Biochemist: How does this 67-residue minibinder sit on bacterial phosphoribosylglycinamide formyltransferase?

Target: MDPLEPLRAICLALPEVEERLSHGEPAWFVRGRRTFVMYADHHHDDRVACWCAAPPGAQGEMVAAEPDRFFRPPYVGHRGWLGVYLDVPVDWAEVRAVVREAYRTVAPKSLVARLEG

Starting design: DIIDELIKLFKEILRQLARILRRYFRRRKGGPNRKEIREFISFMRLFLIIQLRRIFREFREEIRRRQ

Computed backbone of the complex, before any changes:
């Protein structure tokens, strides 16, 4: 299955998210201003992945514990973003959780409140 | 055997949790501010979901192997 479609669905289910191209790949923005997820299909290696904004420290812990599933992405990795491989068996409930926390990292509090219900 | 492996995974998860707690509660004199608390809660939501699903995957794999 093409991982772009489930990823797109997860991102677009969030309030006021727009998809745009960023350096030739789909990326998702809150209110057209703040990107929180970027798709990377063979962009800088032979892997398929997404790069997600993440709370401080999450990149280090997740990569150390499961380096076959998580990685430090290029360009944004120094800002603590988390890379998630999508060319291995994917737990989409986990990806949904990663994407939702990426959203909370960049979105205004009023939009984050709509996630809670 | 599988119980030992699950205990080992649980201990690893507890060590990760201890590191996260130290990051947010030992780094600052006077404790974390509101922004840092929100970041901690966000990290904890992510950590718990991923580790719970990791535990379930290991458990399901063990059940399948015993079949």
């Amino acid at each position: 299955m093409d991982p772009l479609e489930p990823l797109r669905a997860i991102c677009l289910a969030l309030p006021e998210v727009e998809e745009r191209l960023s350096h030739g790949e789909p990326a998702w923005f809150v209110r057209g201003r703040r990107t929180f997820v970027m798709y990377a299909d063979h962009h800088h290696d032979d892997r398929v992945a997404c790069w997600c904004a993440a709370p401080p420290g999450a990149q280090g812990e997740m990569v150390a514990a499961e380096p076959d599933r998580f990685f430090r992405p290029p360009y944004v990795g120094h800002r603590g973003w988390l890379g998630v491989y999508l060319d291995v068996p994917v737990d989409w409930a986990e990806v949904r959780a990663v994407v939702r926390e990426a959203y909370r990292t960049v979105a205004p509090k009023s939009l984050v409140a709509r996630l809670e219900g | 055997d599988i119980i030992d492996e699950l205990i080992k995974l649980f201990k690893e998860i507890l060590r990760q949790l201890a590191r996260i707690l130290r990051r947010y509660f030992r780094r600052r004199k006077g404790g974390p501010n509101r922004k840092e608390i929100r970041e901690f809660i966000s990290f904890m939501r992510l950590f718990l979901i991923i580790q719970l699903r990791r535990i379930f995957r290991e458990f399901r794999e063990e059940i399948r192997r015993r079949q």

Structural biologist: Its second helix lays Phe43, Leu46, Phe47 and Ile50 across a patch including the target's Pro55, Met62, Phe70 and Ala97, with arginines reaching acidic residues nearby. Its first helix meets the target's Pro56, Gly57 and Glu61. All structures and outcomes here are computed, with nothing measured in a lab.

Biochemist: Take lysine in place of the binder's Arg54, which rests against the target's Glu66. Which binds more tightly, variant or starting design?

Structural biologist: Neither; they are predicted to be about equivalent. Lysine keeps the contact, probably because it is also long and positive. The starting design remains our baseline.

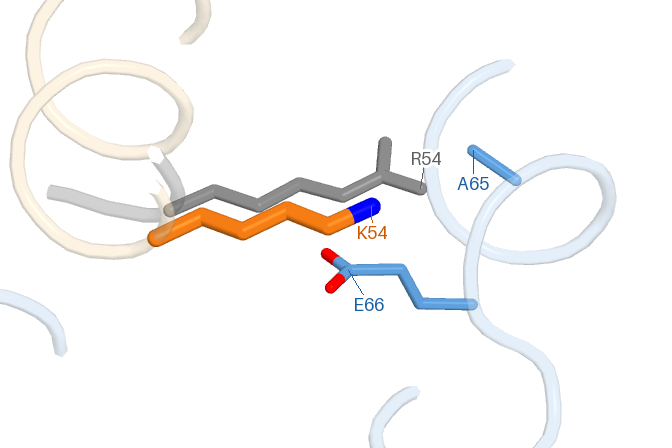
Lysine in place of Arg54 near the target's Ala65 and Glu66, with the old side chain gray, the new one orange and target residues blue. The close-ups each come from a single predicted structure, whose polar contacts are dashed; only those that persist from model to model count as bonds in the text.

Biochemist: What's the likely effect of glutamine in place of Glu39, which lies against the target's Pro56?

Structural biologist: A predicted gain in binding. Glutamine keeps that contact, and the binder's Leu46 now reaches the target's Pro55. Shedding a negative charge may suit this nonpolar spot on an acidic surface. This becomes the baseline.

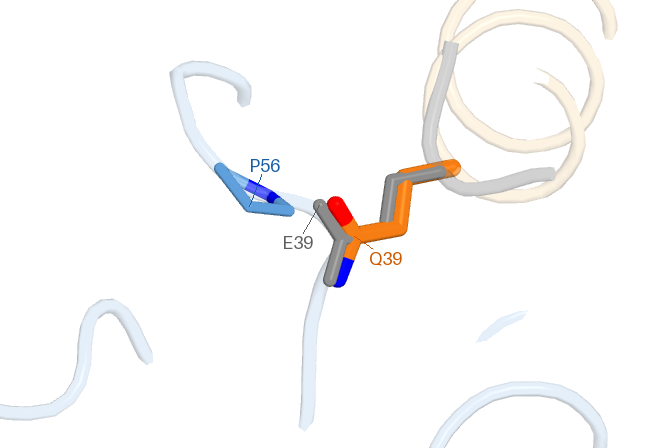
Glutamine in place of Glu39, beside the target's Pro56.

Biochemist: Consider glutamate in place of Arg19, histidine in place of Arg38 and arginine in place of Gln39. The originals meet the target's Glu61, Lys109 and Pro56, respectively. Worth keeping?

Structural biologist: No, predicted binding declines. Arg39 still touches Pro56, but Glu19 and His38 have no steady target contact. Losing Arg19's salt bridge to Glu61 could outweigh relieving the repulsion from Lys109, though the mutations aren't separated.

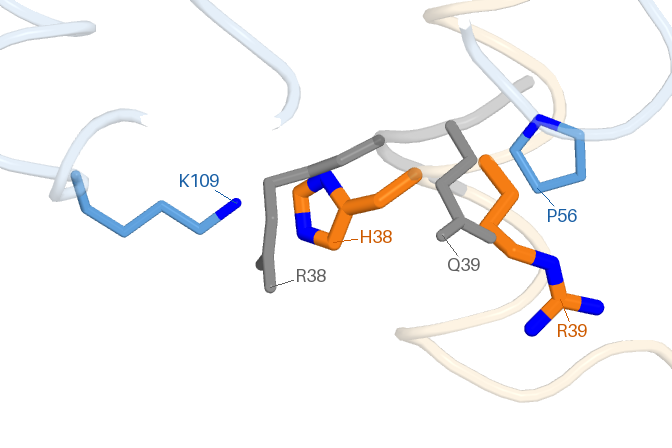
Arginine in place of Gln39 and histidine in place of Arg38, with the target's Pro56 and Lys109.

Biochemist: The binder's Tyr24 hydrogen-bonds to the target's Pro56 backbone, and Arg57 forms salt bridges with the target's Glu66 and Glu94. Is binding lost with leucine in place of Tyr24 and asparagine in place of Arg57?

Structural biologist: Yes, it is predicted to fall sharply. Neither replacement holds onto the target. Leucine cannot donate that hydrogen bond, and asparagine is short and neutral, so either could be responsible.

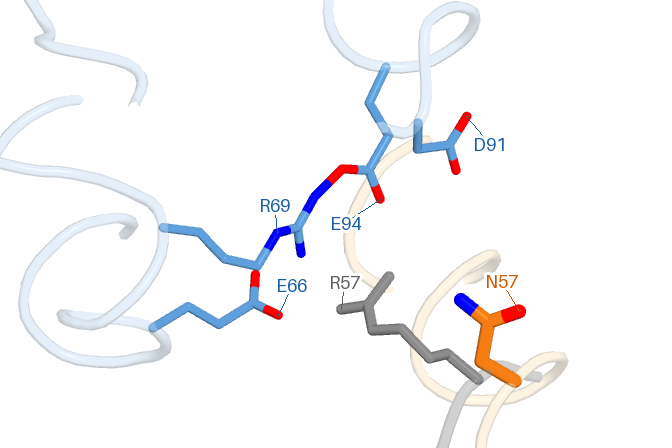
Asparagine in place of Arg57, with the target's Glu66, Arg69, Asp91 and Glu94.

Biochemist: Compare the baseline with tyrosine in place of Arg54, the neighbor of the target's Glu66. Which binds more tightly?

Structural biologist: The baseline, by prediction. Tyrosine still leans on Glu66, but since lysine is tolerated, a flexible, positive side chain probably suits that carboxylate better than a neutral ring.

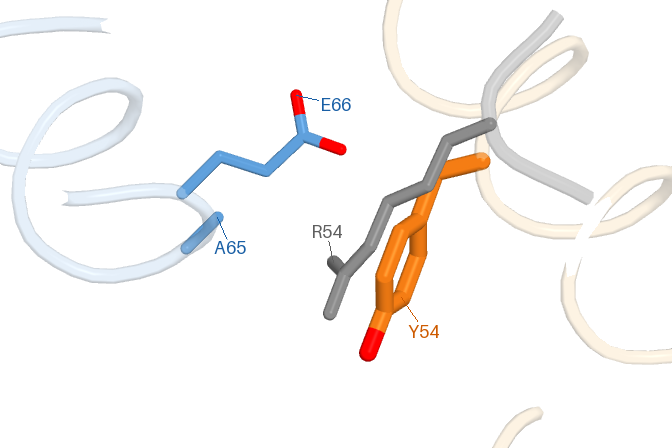
Tyrosine in place of Arg54, near the target's Ala65 and Glu66.

Biochemist: What should we expect from glycine in place of Asp1, which has no steady target contact?

Structural biologist: Likely no real change in predicted binding. Glycine is equally detached, and the binder's Leu46 slips off the target's Pro55 without evident cost. The baseline stands.

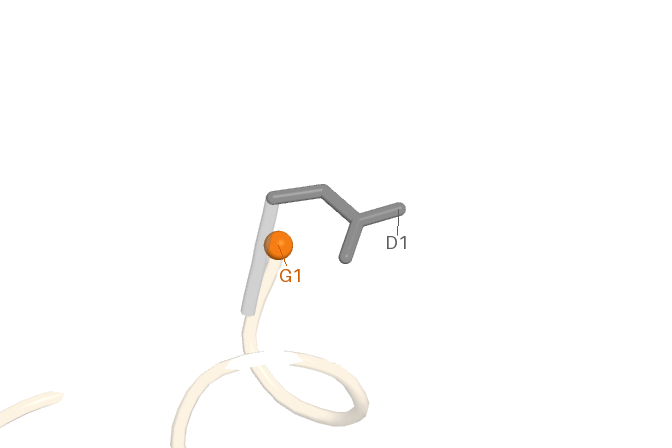
Glycine in place of Asp1, with no target residue close enough to draw.

Biochemist: Now glutamate in place of Gln39, arginine in place of Ser42 and lysine in place of Arg57. On the target, Gln39 touches Pro56, Ser42 touches Pro55 and hydrogen-bonds to Glu101, and Arg57 pairs with Glu66 and Glu94. Worth adopting?

Structural biologist: No, modelled binding drops steeply. Glu39 still touches Pro56 but undoes the earlier gain. Arg42 loses the hydrogen bond and lies against the target's Pro55, Arg104 and Thr105. Lys57 loses the salt bridges while staying near the target's positive Arg69. All three may contribute.

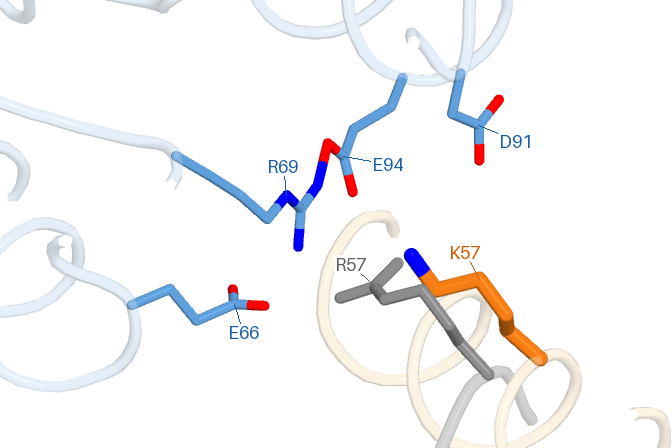
Lysine in place of Arg57, with the target's Glu66, Arg69, Asp91 and Glu94.

Biochemist: Is binding lost with glutamate in place of Gln16 and tyrosine in place of Arg57? Gln16 only grazes the target's Glu61 and Ala65, while Arg57 has its salt bridges.

Structural biologist: Yes, the predicted loss is large. Glu16 puts a negative charge beside Glu61, and Tyr57 makes no lasting contact. Both seem poorly matched to an acidic surface, but I can't divide the blame.

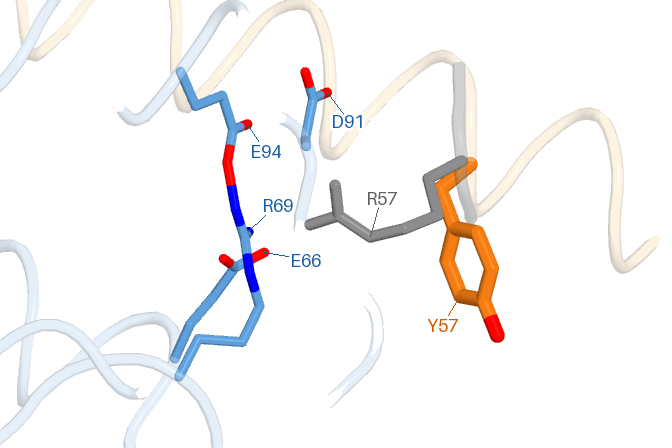
Tyrosine in place of Arg57, with the target's Glu66, Arg69, Asp91 and Glu94.

Biochemist: Take alanine in place of Arg15, which has no steady target contact, and valine in place of Phe43, which covers the target's Pro55 through Ala58 and Glu61. Does variant or baseline bind more tightly?

Structural biologist: The variant is predicted to, and becomes the baseline. Ala15 stays clear, and Val43 touches just Pro55 and Ala58. The binder's Gln16 and Ile20 now nestle against Glu61, and Tyr24 against Pro56. A smaller side chain may let the first helix settle closer, although neither mutation is tested alone.

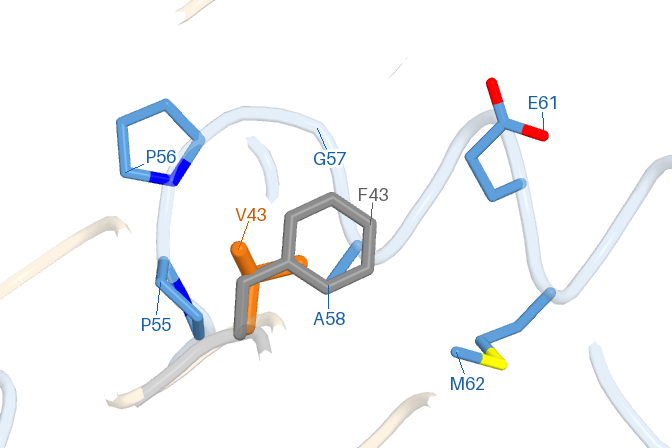
Valine in place of Phe43, with the target's Pro55, Pro56, Gly57, Ala58, Glu61 and Met62.

Biochemist: What's the likely effect of threonine in place of Ile49, which sits against the target's Ala97?

Structural biologist: Little change in predicted binding, so the baseline stays. The smaller threonine only brushes Ala97, suggesting that this contact contributes little.

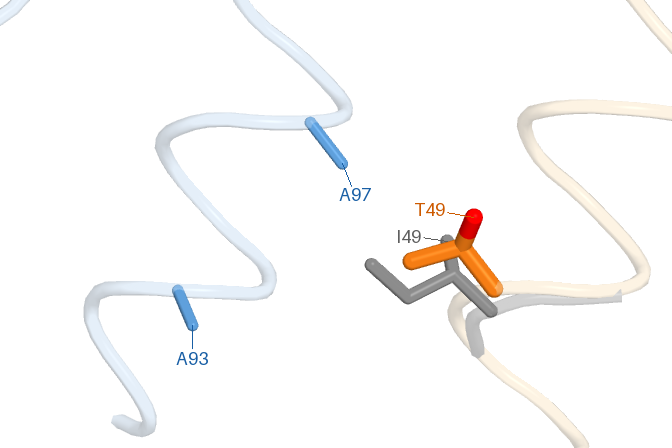
Threonine in place of Ile49, near the target's Ala93 and Ala97.

Biochemist: Gln16 now touches the target's Glu61 and hydrogen-bonds to its backbone. Would arginine in place of Gln16 be worth keeping?

Structural biologist: Yes, computed binding improves, and we carry it forward. Arginine forms a salt bridge with Glu61 and lies along the target's Ala64 and Ala65. It plausibly supplies both complementary charge and the length to cover those small residues.

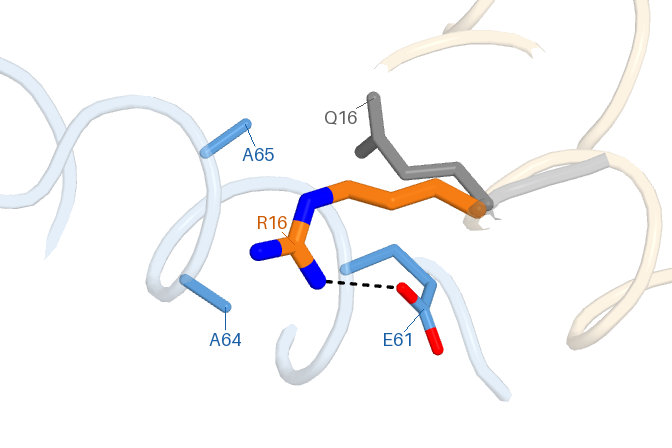
Arginine in place of Gln16, with the target's Glu61, Ala64 and Ala65.

Biochemist: Is binding lost with alanine in place of Arg27, threonine in place of Ile49 and tyrosine in place of Phe59? Ile49 now just skims the target's Ala97, and the others have no steady contact.

Structural biologist: No, it's predicted to be gained, and all three join the baseline. Thr49 still skims Ala97, while Ala27 and Tyr59 stay off the target. The contacts don't explain this improvement.

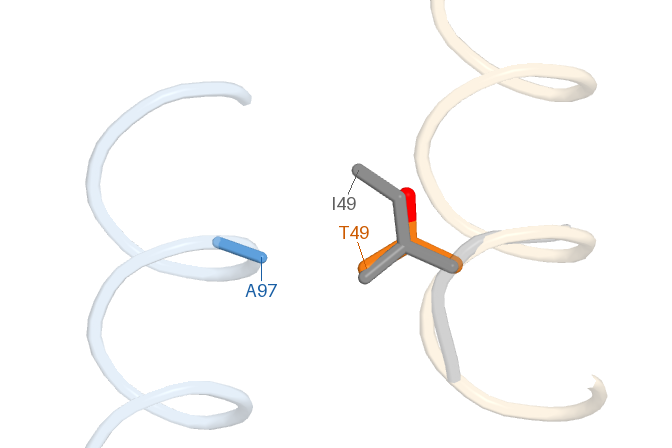
Threonine in place of Ile49, beside the target's Ala97.

Biochemist: The binder's Gln51 hydrogen-bonds to the target's Glu66 in this baseline. With glutamate in place of Gln51, which design binds more tightly?

Structural biologist: The baseline is expected to. The hydrogen bond gives way to neighboring negative charges, and the binder's Arg16 loses its salt bridge to the target's Glu61. Repulsion is the likely cause, since the shape hardly changes.

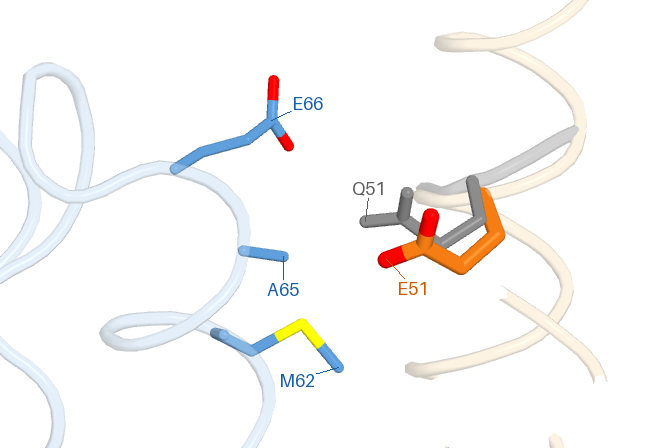
Glutamate in place of Gln51, with the target's Met62, Ala65 and Glu66.

Biochemist: What's the likely effect of tyrosine in place of Arg16, lysine in place of Tyr24 and tryptophan in place of Phe47? On the target, Arg16 engages Glu61, Ala64 and Ala65, Tyr24 holds Pro56, and Phe47 touches Glu61 and Met62.

Structural biologist: A large predicted loss. Tyr16 and Lys24 make no steady contact, and Trp47 retains only Met62. The first helix's loosened grip may explain it, so tryptophan can't be judged separately.

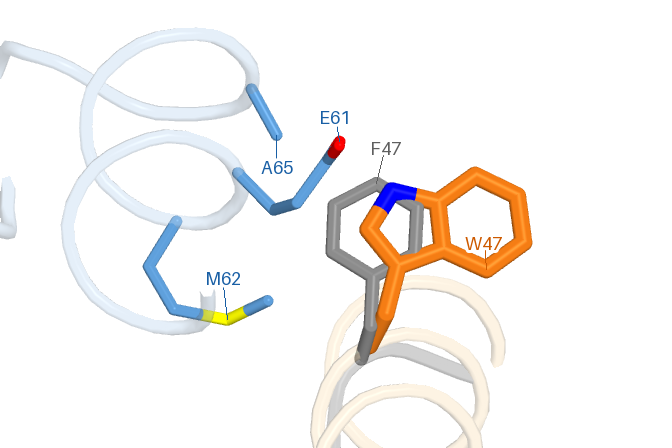
Tryptophan in place of Phe47, with the target's Glu61, Met62 and Ala65.

Biochemist: Would methionine in place of Tyr24 alone be worth adopting? The tyrosine rests on the target's Pro56 and hydrogen-bonds to its backbone.

Structural biologist: No, predicted binding falls a long way. Methionine keeps neither interaction, and the binder's Arg23 leaves the target's Pro56 and Gly57. Like leucine and lysine, it lacks the ring and hydroxyl that seem to anchor this end.

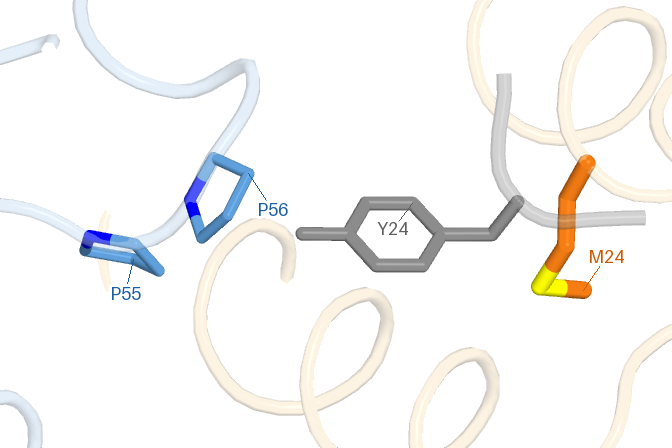
Methionine in place of Tyr24, near the target's Pro55 and Pro56.

Biochemist: Is binding lost with lysine in place of Arg16, which pairs with the target's Glu61 and covers Ala64 and Ala65?

Structural biologist: Yes, heavily, in the prediction. Lysine only grazes Ala65 and forms no salt bridge, while the binder's Arg19 and Arg23 also lose packing contacts. Charge alone seems insufficient; arginine's reach and broad guanidinium group probably matter.

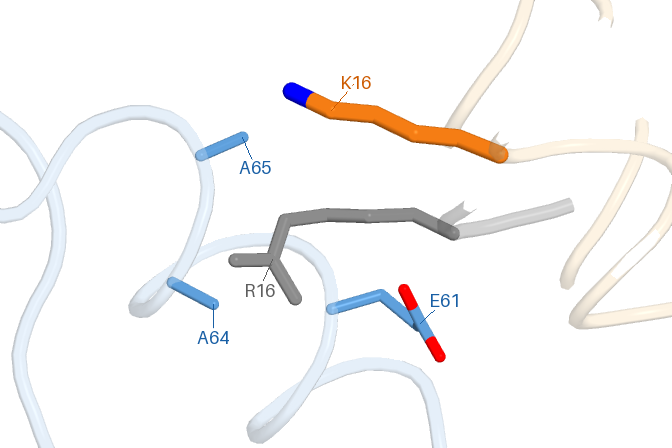
Lysine in place of Arg16, with the target's Glu61, Ala64 and Ala65.

Biochemist: Which design is best overall?

Structural biologist: The one carrying Ala15, Arg16, Ala27, Gln39, Val43, Thr49 and Tyr59. It is predicted to bind far better than the starting design, with a confidently modelled interface.

Final design: DIIDELIKLFKEILARLARILRRYFRARKGGPNRKEIRQFISVMRLFLTIQLRRIFREYREEIRRRQ

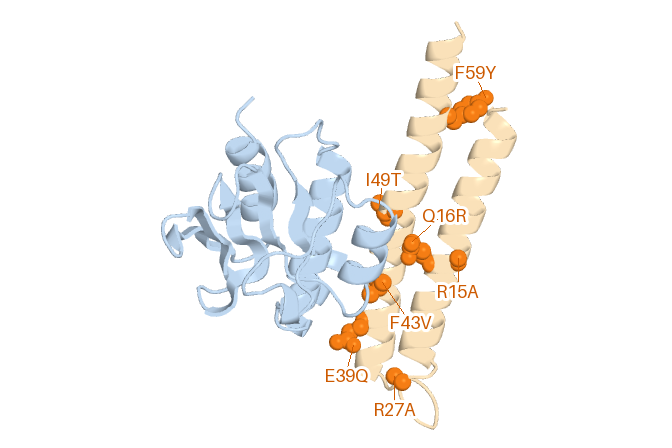
The whole final complex, with the target pale blue, the binder pale orange and side chains that differ from the start as orange spheres.

Biochemist: So what does this target want from a binder?

Structural biologist: The predictions favor a nonpolar center bordered by positive and polar side chains. The binder's Val43, Leu46, Phe47 and Ile50 form that center over the target's Pro55, Ala58, Met62, Phe70 and Ala97, though none is probed alone. The clearest preferences are arginine at binder position 16, facing the target's Glu61, and tyrosine at 24, holding the target's Pro56. Glutamine is favored over glutamate at 39 and 51, and arginine or lysine over tyrosine at 54.

Keeping the binder's Arg19, Ser42 and Arg57 looks prudent, but that evidence comes from combined mutations. Binder positions 1 and 49 appear tolerant. Avoid placing acidic side chains beside the target's Glu61 or Glu66, and don't assume lysine can stand in for arginine.